# A nanobody against a MerR-type helix-turn-helix protein

The target is a protein from Desulfobacterales that contains a MerR-type helix-turn-helix domain, a fold known for binding DNA. The binding site lies mostly on its helices, with a few loop residues contributing. The binder is a nanobody of 113 residues.

Target sequence: MNKQTYSIGDASKKTGVSLKKLRSWESRYIPEPERIVCGERSYRRYTQDQIYLIIKIKEYQDMGFLLPVAVKKANEDISRQEPKAE

Starting nanobody: DVQLVESGGGLVQPGGSLRLSCAASESIAGINRLAWYRQGPGEQRELVAVIFSDGDALYADSVKGRFTISRDNAKNMVYLLMSNLRPEDTAVYYCNRPTNAPWGQGTQVTVSS

Folding the sequences together gives this model.
């Protein structure tokens, strides 16, 4: 099945994080999204898991945590939620 | 601003189902993102599911395939349909928007034999 992916504009709208911030977070705070190439341009495609992570980061920032702490807390939450293989 | 009141919790056996309801005090049609959270005994509050105004939804990995979030803007309701419940789903469940809205009292879900 094809997984749902999101443009940077869609990601910004859904998460409440500005386009500028999403670009600045790339690689340092969030995983680099895949890119599709159309001619001379390339476009970011975010996965559902990436949108979920960005939402978690945004929510911690809204509580007053600085970005590096918000990122750490968001990733810790996600790690706790992963199902264990048995 | 918007007050959200949770209901529908209870005691259920493992494998069982429940539907939680979240009633809003005013229109939710203009609210882009609404969510269910849960907090188990001695644990941090966890984001469980998110529903967007366009009907798209996201889920925590721990509940994917078992829980379904939905919204009914006409009734100012958000729902969480929980299926195949496990003891680890035992928690107080909260409905909230992602901004500065106060937390409600929540609704207790207990999954136990």

Residues are numbered sequentially along each chain, without an antibody numbering scheme. Nothing here was tested in a laboratory: all structures and effects on binding are computed.

At the start, the nanobody's CDR1 loop hydrogen bonds to the target backbone from Lys13 to Thr15. CDR2 meets target Lys14 and a patch formed by Gln48, Ile51, Tyr52 and Ile55, while framework residues reach target Asp49, Tyr52, Lys56, Glu59 and Gln81. Each variant is made from the running best, initially the starting nanobody, and compared with it.

## Around CDR1 position 33

How does R33Q+L58Y compare with the running best in the prediction: better binder, worse binder, or equivalent?

Result: A far worse binder, by prediction. Binder Arg33 hydrogen bonds to the backbone of target Lys14 and Thr15 and lies against Thr15 and Ile55. Binder Leu58, in CDR2, rests on target Gln48, Ile51 and Tyr52. With a shorter, neutral glutamine and a bulkier tyrosine in their places, the complex cannot be modelled reliably. This variant alone cannot show which change is responsible.

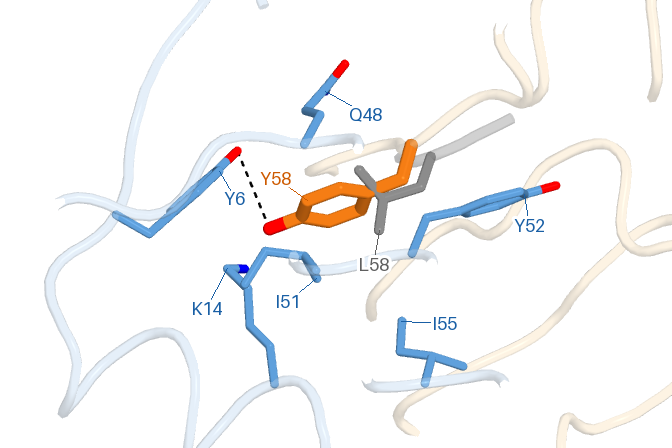
The L58Y change, with the old side chain in gray, the new one in orange, and target residues including Gln48, Ile51 and Tyr52 in blue. Here and below, any dashes link polar atoms that lie close in one sampled model; the text goes by what most predictions agree on, which may be fewer bonds.

Would R33L+P98L be expected to bind less well than the running best?

Result: Yes, much weaker binding is predicted. The nanobody sits differently on the target. Its Leu33 touches target Tyr52 and Ile55 but has no side-chain donor to replace the arginine's hydrogen bonds. In CDR3, Pro98 only grazes target Glu59 and Asp62, whereas Leu98 lies against Tyr52 and Lys56 and hydrogen bonds to Lys56 through its backbone. These new contacts apparently do not compensate for the lost arrangement.

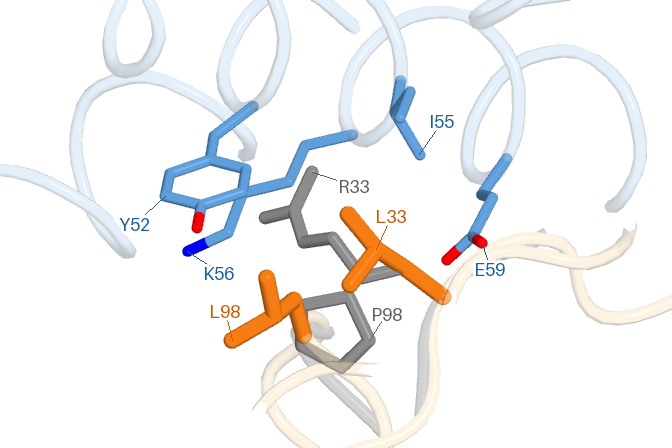
R33L+P98L near target Tyr52, Ile55 and Lys56, with the old binder laid onto the new pose.

Is the R33Y variant predicted to be a stronger binder than the running best?

Result: No, it is predicted to be weaker. Binder Tyr33 still touches target Ile55 and gains a hydrogen bond to Glu59. However, the bonds to the backbone of target Lys14 and Thr15 disappear, as does the one from binder Asn32 to the backbone of target Lys13. Arginine's long reach and multiple donors probably suit this stretch of backbone better than a rigid ring does.

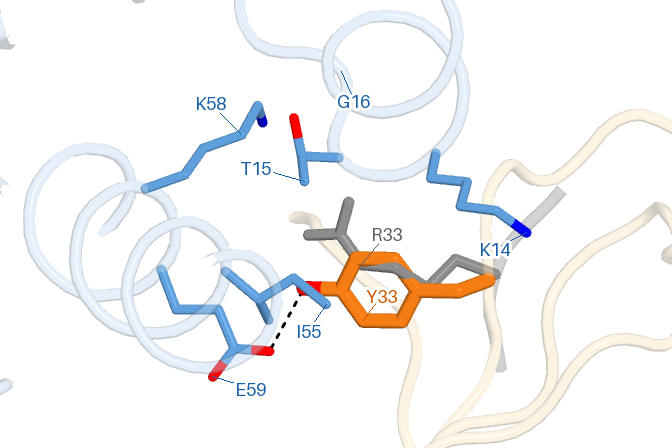
R33Y beside target Lys14, Thr15, Ile55 and Glu59.

Is N32Q+R33E expected to be neutral for binding?

Result: No, it is predicted to be strongly detrimental. No dependable placement emerges to replace the hold of binder Asn32 and Arg33 on the backbone of target residues 13 to 15. Glutamine lengthens the first side chain, and glutamate reverses the charge of the second. Glutamate cannot donate hydrogen bonds to backbone carbonyls, a plausible cause, though the changes are not separated here.

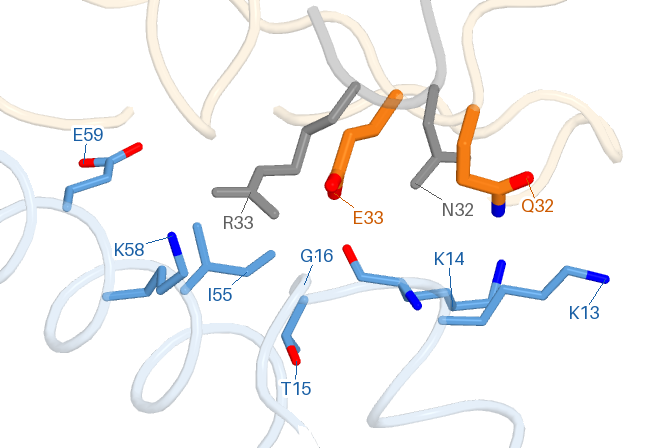
N32Q+R33E near target Lys13, Lys14 and Thr15.

## CDR2 and the patch around target Ile51

Can L58F+Y59F be regarded as beneficial for engaging the target?

Result: No, the prediction is sharply unfavorable. Like the leucine, binder Phe58 touches target Gln48 and Ile51, but it leaves Tyr52 and reaches Tyr6 and Lys14 instead. Binder position 59 merely brushes target Tyr52, with or without its hydroxyl. Binder Arg33 also loses its contact with target Ile55. The ring at 58 may be unsettling the fit, although Y59F could contribute.

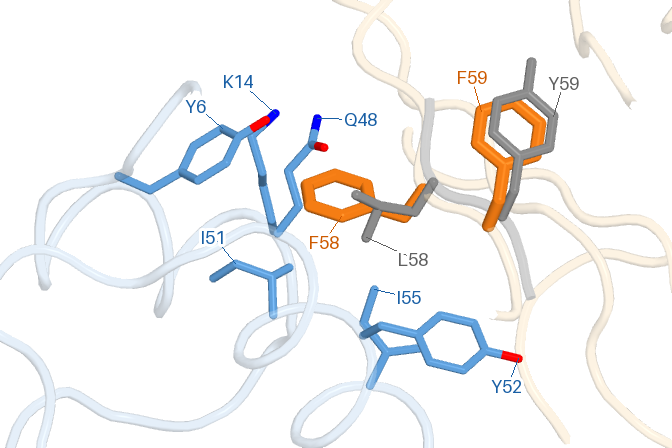
L58F+Y59F with target Tyr6, Lys14, Gln48, Ile51 and Tyr52.

With L58W, does the modelled binder become less sticky toward the target?

Result: Yes, it is computed to be much less sticky. Tryptophan replaces the compact leucine that lies against target Gln48, Ile51 and Tyr52, and the nanobody no longer settles into a clear position. The large, flat indole is probably too much for this space.

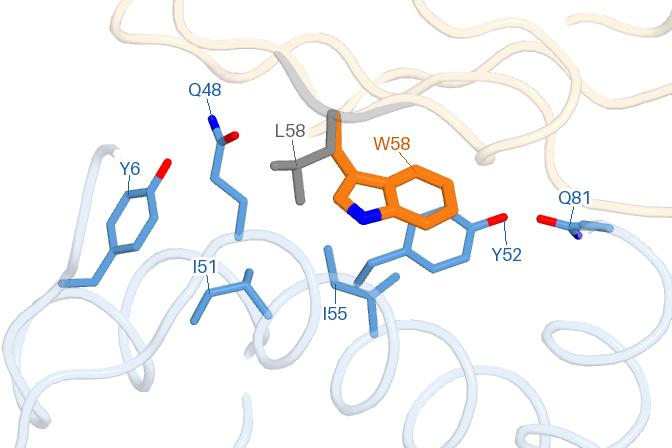
L58W laid onto the earlier design's pose, near target Gln48, Ile51 and Tyr52.

Is L58Y on its own predicted to be a better binder, a worse binder, or equivalent?

Result: Far worse in the prediction. Again, no trustworthy complex takes the place of the one seated on binder Leu58. This change is therefore enough to produce a loss like that of R33Q+L58Y, leaving the effect of R33Q unknown. Every aromatic tried at 58 accompanies a large loss, suggesting that the target patch prefers a smaller, branched side chain.

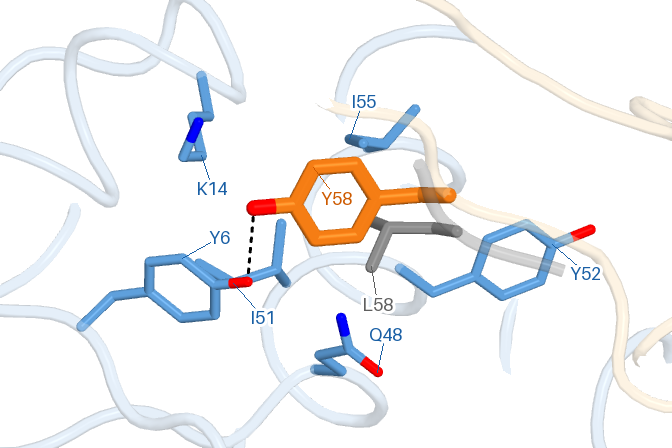
L58Y next to target Gln48, Ile51, Tyr52 and Ile55.

## CDR3 near target Glu59

Would P98R be expected to bind less well than the running best?

Result: No, better binding is predicted, and P98R is carried forward. Binder Pro98 hardly touches target Glu59 and Asp62, and Arg98 makes no lasting target contact either. The gains appear elsewhere: binder Thr99 now lies against target Glu59, and binder Asp61 forms a backbone hydrogen bond to target Gln81. Removing proline may let the loop settle, or the positive charge may suit the acidic surroundings, but the contacts establish neither explanation.

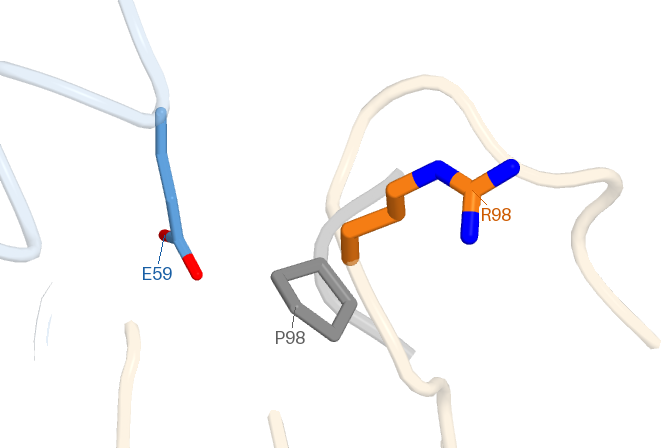
P98R with target Glu59.

## The two ends of CDR2

Is the F52M variant expected to bind more strongly than the running best?

Result: No, it is expected to bind far more weakly. Binder Phe52 lies against target Lys14 and Ile55, where its ring can cover the hydrocarbon portions of both side chains. With methionine, the binding arrangement becomes uncertain. Hydrophobicity alone seems insufficient, and the ring's flat, rigid shape probably matters.

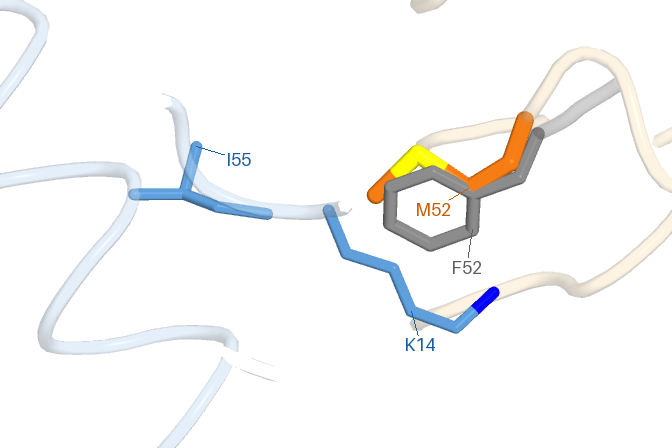
F52M beside target Lys14 and Ile55.

Is Y59W a neutral change as far as predicted binding goes?

Result: No, it is predicted to be detrimental. Binder Tyr59 makes only glancing contact with target Tyr52, and the larger Trp59 does the same. The contacts offer no explanation for this loss.

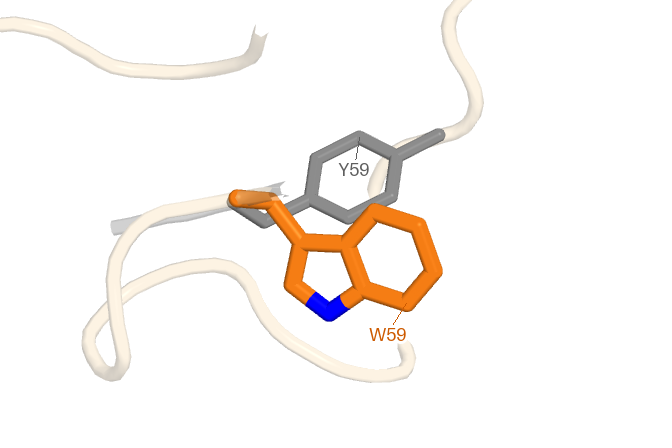
Y59W, with no target residue close enough to be drawn.

Can F52D be regarded as beneficial for engaging the target?

Result: No, it is computed to be highly detrimental. An acid near target Lys14 might look attractive, but binder Asp54 and Asp56 already form salt bridges with that lysine. Aspartate at 52 gives up the ring against target Lys14 and Ile55 and may crowd negative charges together. The model finds no convincing way to dock this variant.

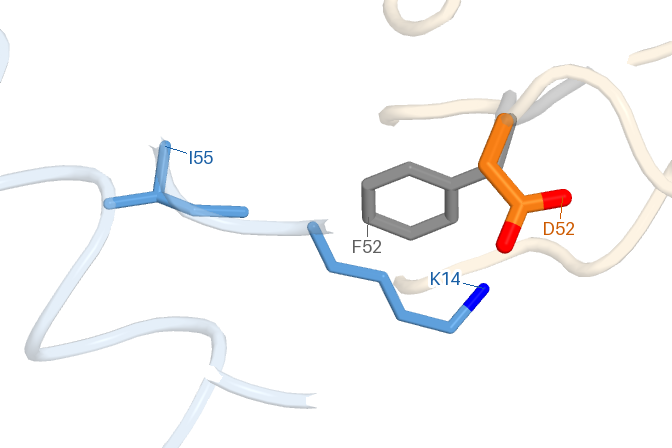
F52D laid onto the earlier design's pose, near target Lys14 and Ile55.

With F52Y, does the modelled binder become less sticky toward the target?

Result: Yes, it is predicted to be far less sticky. Tyrosine keeps the ring and adds only a hydroxyl, yet the nanobody's position becomes unreliable. The space by target Lys14 and Ile55 may lack either the room or a hydrogen-bond partner for that group.

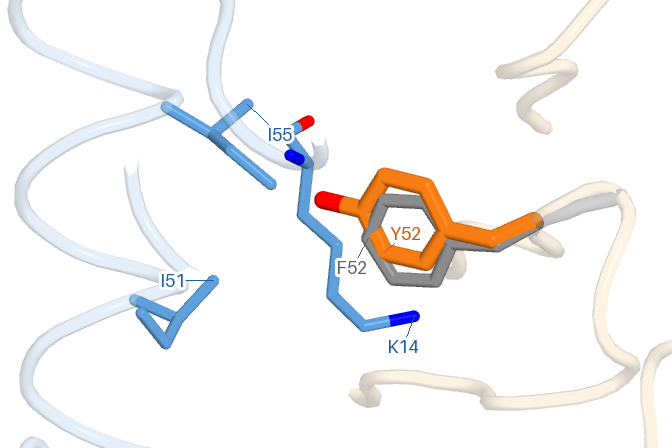
F52Y laid onto the earlier design's pose, near target Lys14, Ile51 and Ile55.

## The CDR2 turn and CDR3 near target Met63

How does G55L+T99V rate: better, worse, or equivalent?

Result: A better predicted binder, so both changes join P98R in the running best. Binder position 55 has no persistent target contact as either glycine or leucine. Binder Thr99 hydrogen bonds to the backbone of target Glu59 and rests against Glu59 and Met63. Val99 gives up the bond but keeps the packing. Exchanging a hydroxyl for a methyl may suit the nonpolar methionine, but neither change is tested alone, so neither can take the credit.

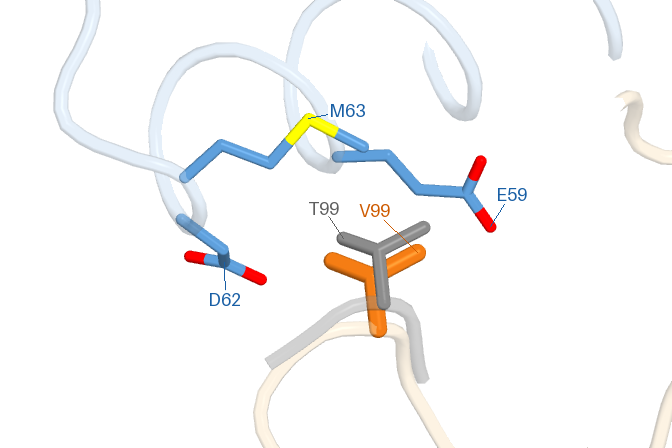
T99V beside target Glu59, Asp62 and Met63.

## Around target Lys13, Lys14 and Gln48

Would F52E+D56Y be expected to bind less well than the running best?

Result: Yes, far weaker binding is predicted. In the running best, binder Phe52 covers target Lys14, while binder Asp56 forms a salt bridge with that lysine and both touches and hydrogen bonds to target Tyr6. Exchanging the aromatic and acidic roles yields no credible complex. The loss fits the other results at 52 and leaves the effect of D56Y unresolved.

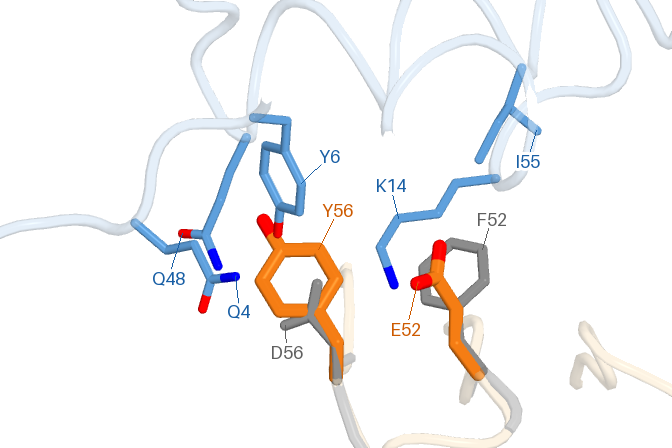
F52E+D56Y laid onto the earlier design's pose, near target Tyr6, Lys14 and Ile55.

Is the N32G variant predicted to be a stronger binder than the running best?

Result: No, it is computed to be about equivalent, and the running best keeps Asn32. Glycine loses the hydrogen bond to the backbone of target Lys13 and makes no stable contact in its place. That bond therefore seems dispensable, which points toward Arg33 as the more important CDR1 residue.

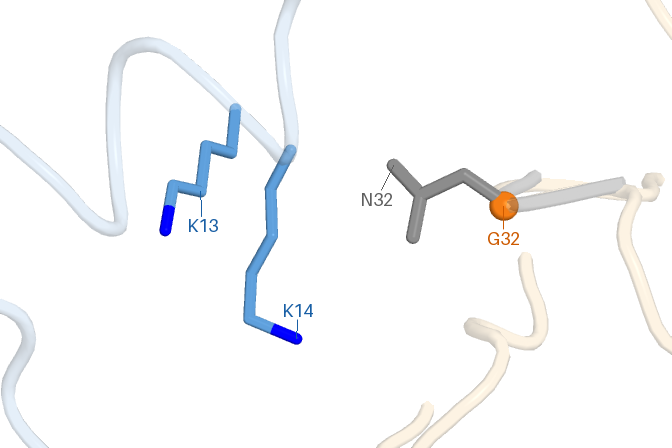
N32G near target Lys13 and Lys14.

Is A57N expected to be neutral for binding?

Result: No, it is predicted to be severely detrimental. Binder Ala57 scarcely touches target Gln48, yet asparagine here leaves the complex poorly defined. So light a contact does not explain the loss. A larger, polar side chain might disturb the neighboring binder residues Asp56 and Leu58.

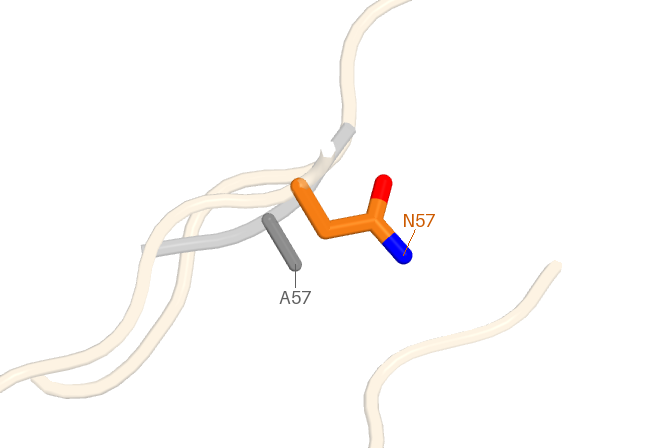
A57N, with no target residue near enough to be shown.

## What this target wants from a binder

The best design overall carries G55L+P98R+T99V. It is predicted to bind better than the starting nanobody, with moderate confidence in the modelled interface.

Final nanobody: DVQLVESGGGLVQPGGSLRLSCAASESIAGINRLAWYRQGPGEQRELVAVIFSDLDALYADSVKGRFTISRDNAKNMVYLLMSNLRPEDTAVYYCNRRVNAPWGQGTQVTVSS

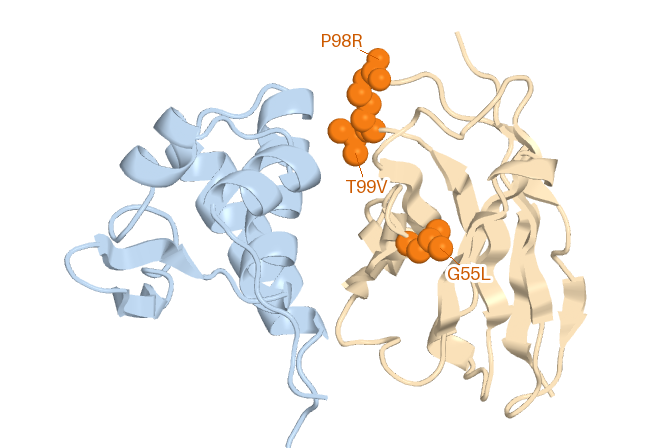
The whole final complex, with the target in pale blue, the binder in pale orange, and side chains that differ from the start as orange spheres.

The predictions favor keeping three binder residues: Arg33 as a long hydrogen-bond donor to the backbone of target Lys14 and Thr15, Phe52 as an unsubstituted ring against Lys14, and Leu58 as a branched hydrophobe on Gln48, Ile51 and Tyr52.

Around them, binder Asp54 and Asp56 pair with target Lys14. In the framework, binder Tyr37 meets target Glu59, Leu47 meets Tyr52 and Lys56, Lys64 pairs with Asp49, and Glu46, Asp61 and Ser62 meet Gln81. None of these is changed on its own, so their individual worth is unknown.

The predictions also favor arginine over proline at binder position 98, and Leu55 together with Val99, the latter lying against target Glu59 and Met63. Binder position 32 tolerates glycine. The predictions disfavor the tested replacements for Arg33 and Phe52, aromatics at 58, asparagine at 57 and tryptophan at 59. The last two show that even a residue with little target contact can matter to predicted binding.